# Side-chain replacements in a minibinder against a HicB-like antitoxin

The target was the HicB-like antitoxin of toxin-antitoxin system domain-containing protein from Candidatus Daviesbacteria.

Target sequence: MGAAGKEVYATLLTIILNLSQKSHAVAKNLWYTNSMIKKKLLKYTVIYTEEPEEGFTVTVPSLPGCVTYGKNLKEAEKMAKEAIELYLESLKAHEETIPEGNKSFIGSVDLEFPYANA

Starting binder sequence: MEITVEPIKTELGNEVYAFYVDGEYVADILMRSSEELVERMKRRIEELAEESESPDEFYENVIEEFEKNRRAFASRARKDGKKFILVVRKRKAQ

Structure prediction before any mutation:
């Protein structure tokens, strides 16, 4: 077992040490992939905005940066659920607090206004 | 300024891209769209990194770029017949 065997061992040890130096990142990923999913009922207000050409852009006021699109309202709702889930998974992956259903809501005001009738 | 991107697999098996600037986590970005649109968005992020002078400026530029252009991105994905989901989440929630 001359110098060639010693070099192979040192190379393997270097590879192992490099993998070990990233162990905290790997362990964090394993935690996220191995966790059993706990489910809670969460509610988020969603805004559907009709696009000039076709379909609806979806935004979520309580989740800034969560944006998607559907060609009709049914697809837009499906995409909203997927986008919100991804947003929440991003939060959980970094151990950040998931915003709970909050007291914000959308309302309307009925207004009688003189309208030109003729 | 050095930007690195690390994919993180979520508990539900989805993949999220964590962005780091000089080793500091600044944002998660997830894009589900056509390959062409995703590549264009990656190039734009790289341009913003070269134009930015600090990690905070880069983060703000990326967020603003995607927020301002979300409709254009959605319209392009619609024309390509692909899904469009964009999540741009900064480290600190509002």
């Amino acid at each position: 077992m001359g110098a060639a065997g010693k070099e192979v061992y040192a190379t393997l040890l270097t590879i192992i040490l490099n993998l070990s130096q990233k162990s905290h990142a790997v362990a964090k990923n394993l935690w996220y992939t191995n966790s059993m999913i706990k489910k809670k009922l969460l509610k988020y207000t969603v805004i559907y905005t009709e696009e000039p050409e076709e379909g609806f852009t979806v935004t979520v006021p309580s989740l800034p940066g969560c944006v998607t699109y559907g060609k009709n309202l049914k697809e837009a709702e499906k995409m909203a659920k997927e986008a919100i889930e991804l947003y929440l998974e991003s939060l959980k992956a970094h151990e950040e607090t998931i915003p709970e259903g909050n007291k914000s809501f959308i309302g309307s005001v009925d207004l009688e206004f003189p309208y030109a009738n003729a | 300024m050095e930007i690195t991107v690390e994919p993180i697999k979520t508990e539900l098996g989805n993949e999220v891209y964590a962005f780091y600037v000089d080793g500091e986590y600044v944002a998660d970005i997830l894009m589900r769209s056509s390959e062409e649109l995703v590549e264009r968005m990656k190039r734009r992020i790289e341009e913003l990194a070269e134009e930015s002078e600090s990690p905070d400026e880069f983060y703000e530029n990326v967020i603003e770029e995607f927020e301002k252009n979300r409709r254009a991105f959605a319209s392009r994905a619609r024309k390509d017949g692909k899904k469009f989901i964009l999540v741009v989440r900064k480290r600190k929630a509002q």

All structures were predicted, and every effect came from comparing computed interfaces rather than from measurement.

## Design 1

The binder replacement Arg91→Lys was computed to be unfavorable. Arg91, in a loop, had only grazed the target's Glu96, yet with lysine the binder could not be placed reliably. So faint a contact did not explain the result. The starting sequence remained the working design.

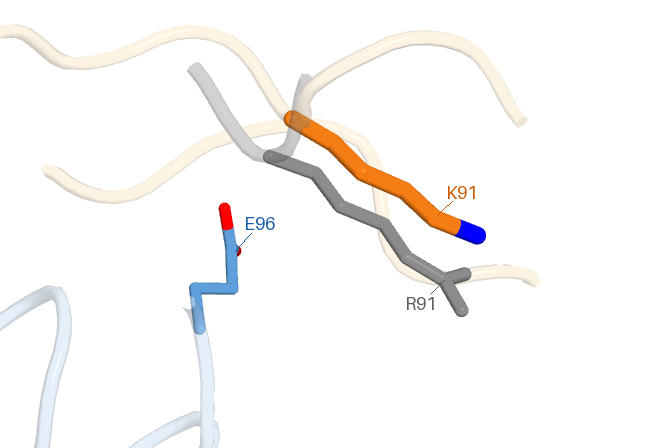
Arg91→Lys near target Glu96, with the old side chain gray, the new one orange and target residues blue. Each close-up shows one of several predicted models, with close polar atoms joined by dashes; only those that persist from model to model count as bonds in the text.

## Design 2

Arg32→Lys and Val87→Ile together came out ahead in the prediction and were carried forward. In the binder's third strand, Arg32 had brushed the target's Leu86, whereas lysine lay against it and formed a salt bridge with target Glu82. In the fourth strand, Val87 had contacted target Tyr87; isoleucine, one carbon larger, also reached Cys66 and Leu86. Either replacement could have supplied the gain.

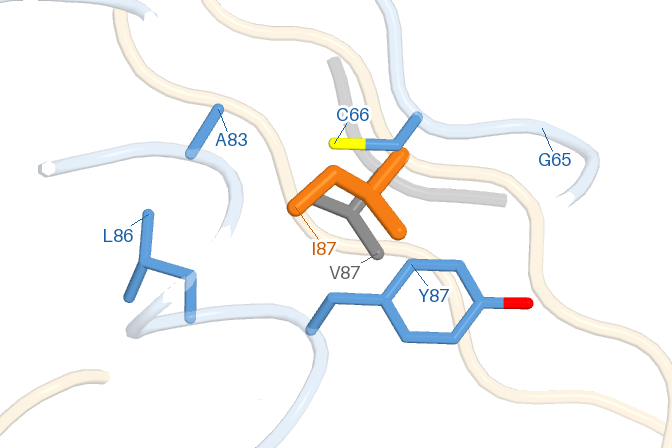
Val87→Ile beside target Cys66, Leu86 and Tyr87.

## Design 3

Ile85→Glu fell far behind the working design in the prediction. From the fourth strand, Ile85 had nestled against the target's helical residues Met79, Glu82, Ala83 and Leu86. Glutamate gave no dependable complex, probably because it put a negative charge on a largely nonpolar patch beside another acid.

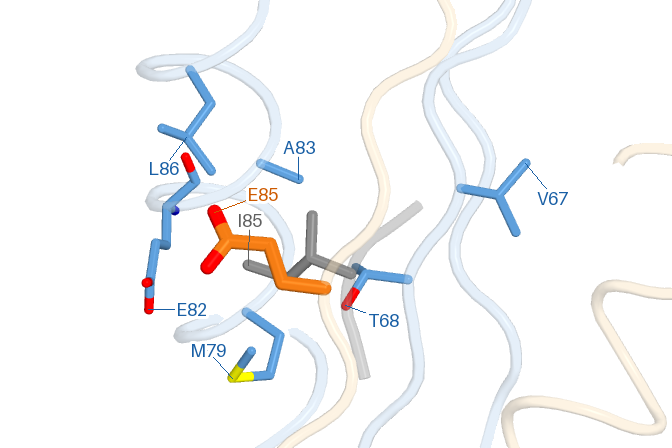
Ile85→Glu, overlaid on the earlier pose, with target Met79, Glu82, Ala83 and Leu86.

## Design 4

Combining Lys32→Ile with Ile85→Tyr was computed to be strongly unfavorable, and the binder's placement became uncertain. Isoleucine could not reproduce Lys32's salt bridge to target Glu82, and tyrosine may have been too bulky for the space Ile85 had filled. Their effects could not be separated.

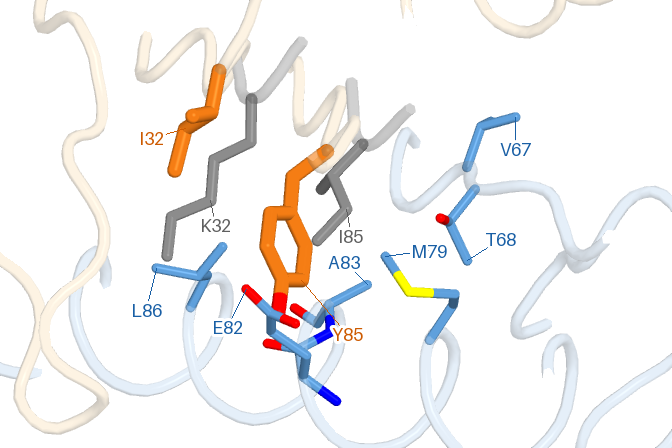
Ile85→Tyr and Lys32→Ile, overlaid on the earlier pose, near target Met79, Glu82 and Leu86.

## Design 5

The prediction put Leu12→Trp with Asn14→Tyr far behind. Loop residue Leu12 had rested on the target's Glu89, and second-strand Asn14 on its Leu86. No trustworthy pose emerged, suggesting that one or both aromatic rings crowded the target helix.

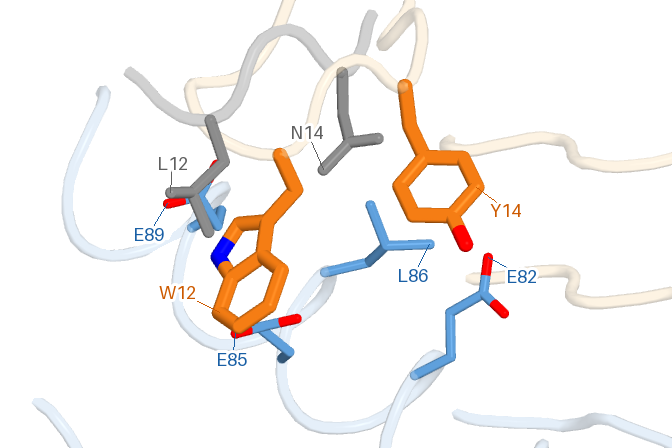
Leu12→Trp and Asn14→Tyr, overlaid on the earlier pose, near target Leu86 and Glu89.

## Design 6

Glu11→Gln and Ile85→Ala were jointly computed to be highly unfavorable. Glutamine lacked the charge that had paired loop residue Glu11 with target Lys92, while alanine removed most of Ile85's nonpolar surface. Either loss might explain why the complex was no longer modelled with confidence.

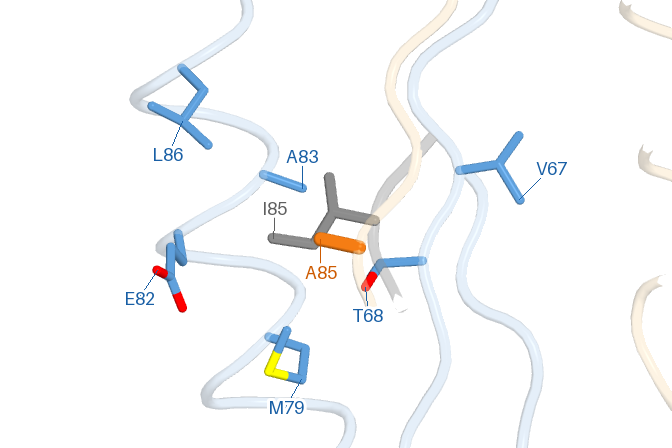
Ile85→Ala beside target Met79, Glu82, Ala83 and Leu86.

## Design 7

Thr10→Tyr, paired with the reversion Ile87→Val, came out far behind in the prediction. First-strand Thr10 had hydrogen-bonded to the target's Glu89. Tyrosine still touched that residue and reached Ala93, but bonded to target His94 instead. Valine kept target Cys66 and Tyr87 while exchanging Leu86 for Ala83. The new contacts apparently did not make up for those lost.

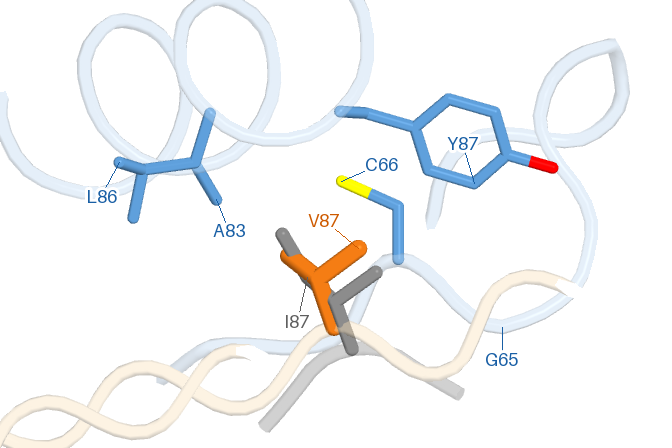
Ile87→Val among target Cys66, Ala83, Leu86 and Tyr87.

## Design 8

Although conservative, Lys83→Arg was computed to be strongly unfavorable. In the loop before the fourth strand, both side chains lay against the target's Met79 and formed a salt bridge with its Glu82. The contacts therefore offered no explanation.

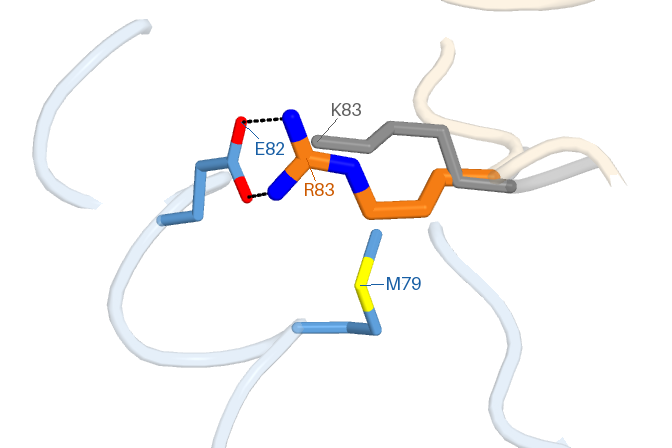
Lys83→Arg beside target Met79 and Glu82.

## Design 9

With Leu30→Glu, the design ended far behind in the prediction. Leu30, in the third strand, had covered the target's Leu86 and Ser90. Glutamate yielded no reliable pose, plausibly because burying a carboxylate against leucine costs hydration without providing a charged partner.

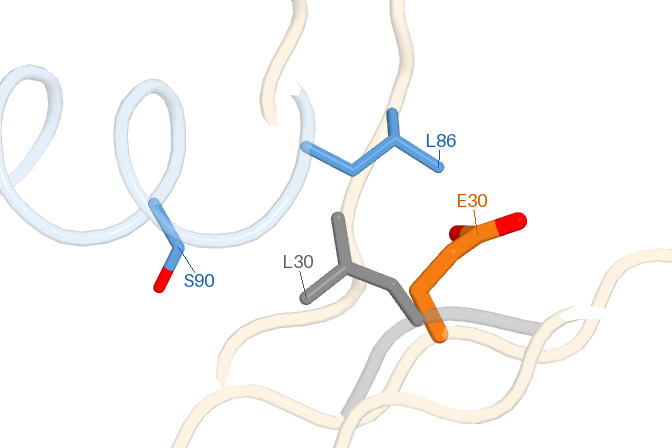
Leu30→Glu, overlaid on the earlier pose, with target Leu86 and Ser90.

## Design 10

Tyr25→Leu with Lys92→Ser was computed to be very unfavorable. Leucine preserved the third-strand contact with target His94, though without an aromatic ring. The binder's loop residue Lys92 had made a backbone hydrogen bond with target Glu96, whereas serine made no lasting contact. Binder Asp28 also stopped packing against target Ser90, so the penalty may have had several sources.

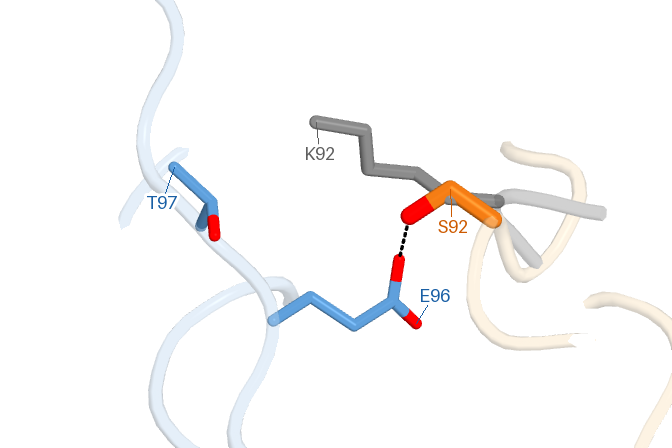
Lys92→Ser near target Glu96 and Thr97.

## Design 11

Tyr25→Arg and Ala74→Leu came out behind in the prediction. Arginine retained the contact with target His94 and added a hydrogen bond. In the binder's second helix, however, Ala74 had sat against target Tyr69, while leucine only skimmed it and Thr57. Binder Arg91 gained contact with target His94, but the Asp28 packing and Lys92 bond lost in design 10 disappeared again. Both designs had replaced Tyr25, hinting that its ring supported this region.

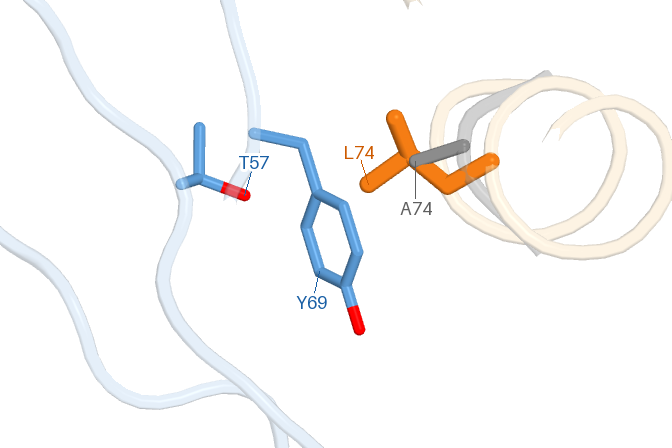
Ala74→Leu near target Thr57 and Tyr69.

## Design 12

The pair Arg71→Val and Phe84→Ile was computed to be strongly unfavorable, with no well-defined complex. Arg71, in the second helix, had formed a salt bridge with target Glu51 and touched Pro52. Fourth-strand Phe84 had lain against target Thr68 and made backbone hydrogen bonds with Thr68 and Tyr69. Isoleucine could in principle keep those bonds, so the missing charge or ring seemed a likelier cause.

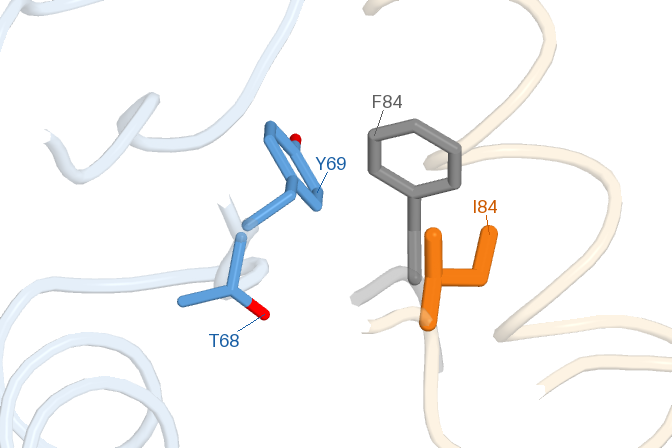
Phe84→Ile beside target Thr68 and Tyr69.

## Design 13

Leu30→Ile was computed to be favorable and entered the working design. Isoleucine still covered target Leu86 but no longer touched Ser90, and binder Lys32 lost its salt bridge to target Glu82. These contacts did not explain the gain. Unlike glutamate, isoleucine kept the site nonpolar, and its branching near the backbone may have suited the strand better than leucine's shape.

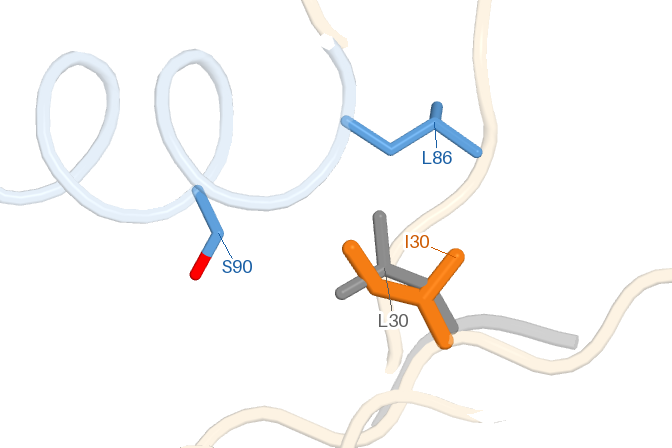
Leu30→Ile beside target Leu86 and Ser90.

## Design 14

Glu11→Asp together with Arg70→Asp came out far behind the new working design in the prediction. The shorter acid at position 11 lost the salt bridge to target Lys92 and approached target Glu89, where repulsion was likely. In the second helix, position 70 exchanged contact with target Thr57 for Val67. Binder Lys32 regained its bridge to target Glu82 and Phe84 reached target Val67, apparently without compensating.

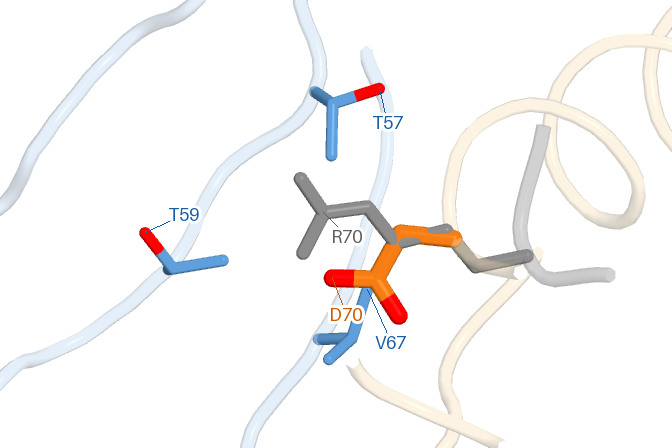
Arg70→Asp near target Thr57, Thr59 and Val67.

## Design 15

For Arg71→Leu with Phe84→Leu, the computed effect was highly unfavorable. As in design 12, the charge facing target Glu51 and the ring against target Thr68 were removed together, and the pose became uncertain. A second pair of aliphatic side chains thus failed to substitute, without revealing which position mattered more.

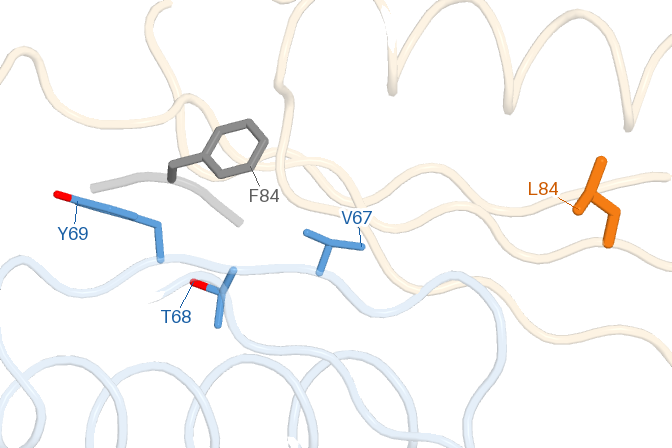
Phe84→Leu, overlaid on the earlier pose, with target Val67, Thr68 and Tyr69.

## Design 16

Asp28→Glu and Leu86→Phe finished far behind in the prediction. Third-strand Asp28 had both hydrogen-bonded to and packed against the target's Ser90 and His94; the longer glutamate kept only the bonds. Binder position 86, in the fourth strand, retained its backbone pairing with target Val67.

The binder also shifted. Its Lys32 and Arg78 gained salt bridges to target Glu82 and Glu54, respectively, while its Arg89 and Lys92 lost backbone hydrogen bonds with target Ser90 and Glu96. The longer acid may have disturbed the fit.

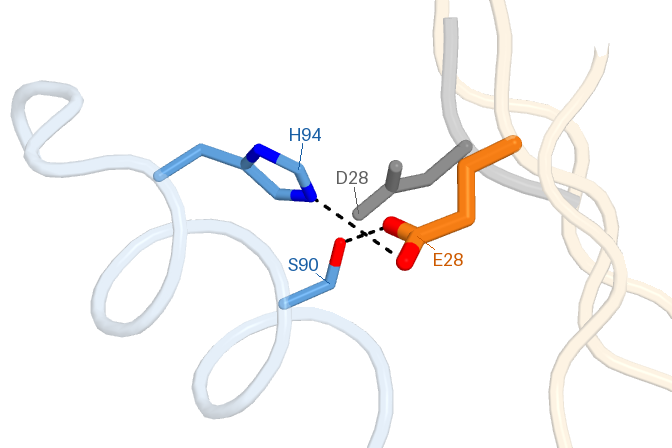
Asp28→Glu beside target Ser90 and His94.

## Design 17

Ala74→Tyr with Leu86→Phe came out ahead in the prediction, and both were kept. Where alanine had touched only target Tyr69, tyrosine also lay against Glu51 and hydrogen-bonded to Thr57, a combination of ring packing and polar bonding unavailable to leucine in design 11. Binder Arg71 switched its salt bridge from target Glu51 to Glu53, and Arg78 gained contact with target Glu54.

Phe86 again preserved the backbone pairing with target Val67. Its presence here pointed toward Asp28→Glu as the liability in design 16, although neither it nor Tyr74 was tested alone.

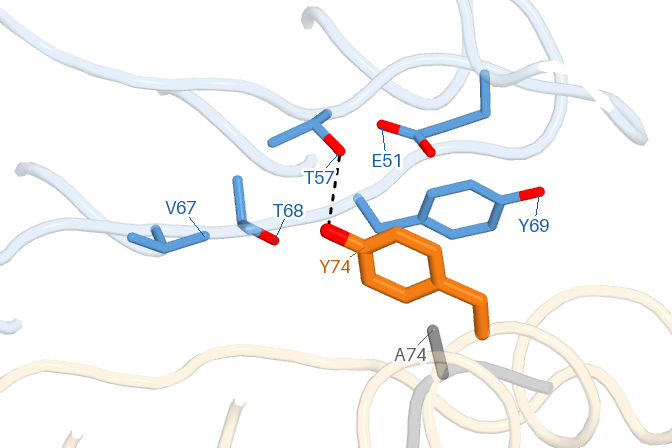
Ala74→Tyr near target Glu51, Thr57 and Tyr69, with the old binder overlaid on the new pose.

## What the predictions favored

Design 17 was the best overall, far ahead of the start and with a confidently predicted interface. It carried Leu30→Ile, Arg32→Lys, Ala74→Tyr, Leu86→Phe and Val87→Ile.

Final binder sequence: MEITVEPIKTELGNEVYAFYVDGEYVADIIMKSSEELVERMKRRIEELAEESESPDEFYENVIEEFEKNRRAFYSRARKDGKKFIFIVRKRKAQ

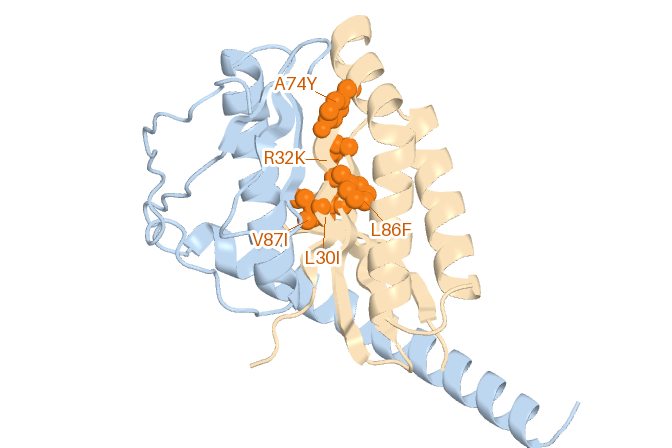
The final complex, with the target pale blue, the binder pale orange and side chains differing from the start as orange spheres.

The predictions favored a binder strand, residues 84 to 88, hydrogen-bonded through its backbone to the target's Gly65, Val67 and Thr68. Branched nonpolar side chains at binder positions 30, 85 and 87 covered the neighboring helix around target Leu86, with isoleucine at all three in the best design.

Around this core, the best design presented Tyr74 to the target's Thr57 and Tyr69, and positive Arg71, Arg78 and Lys83 to its Glu53 and Glu82. Along the target helix, binder Thr10 and Asn14 hydrogen-bonded to Glu89, Glu11 paired with Lys92, and Asp28 fitted against Ser90 and His94. Binder Arg89 bonded to target Ser90 and Glu96.

The clearest things to avoid were glutamate at binder positions 30 or 85 and the seemingly mild Lys83→Arg and Arg91→Lys. Paired replacements also argued, less directly, against bulky rings at 10, 12 and 14, losing the rings at 25 and 84, and altering the length of the acids at 11 and 28.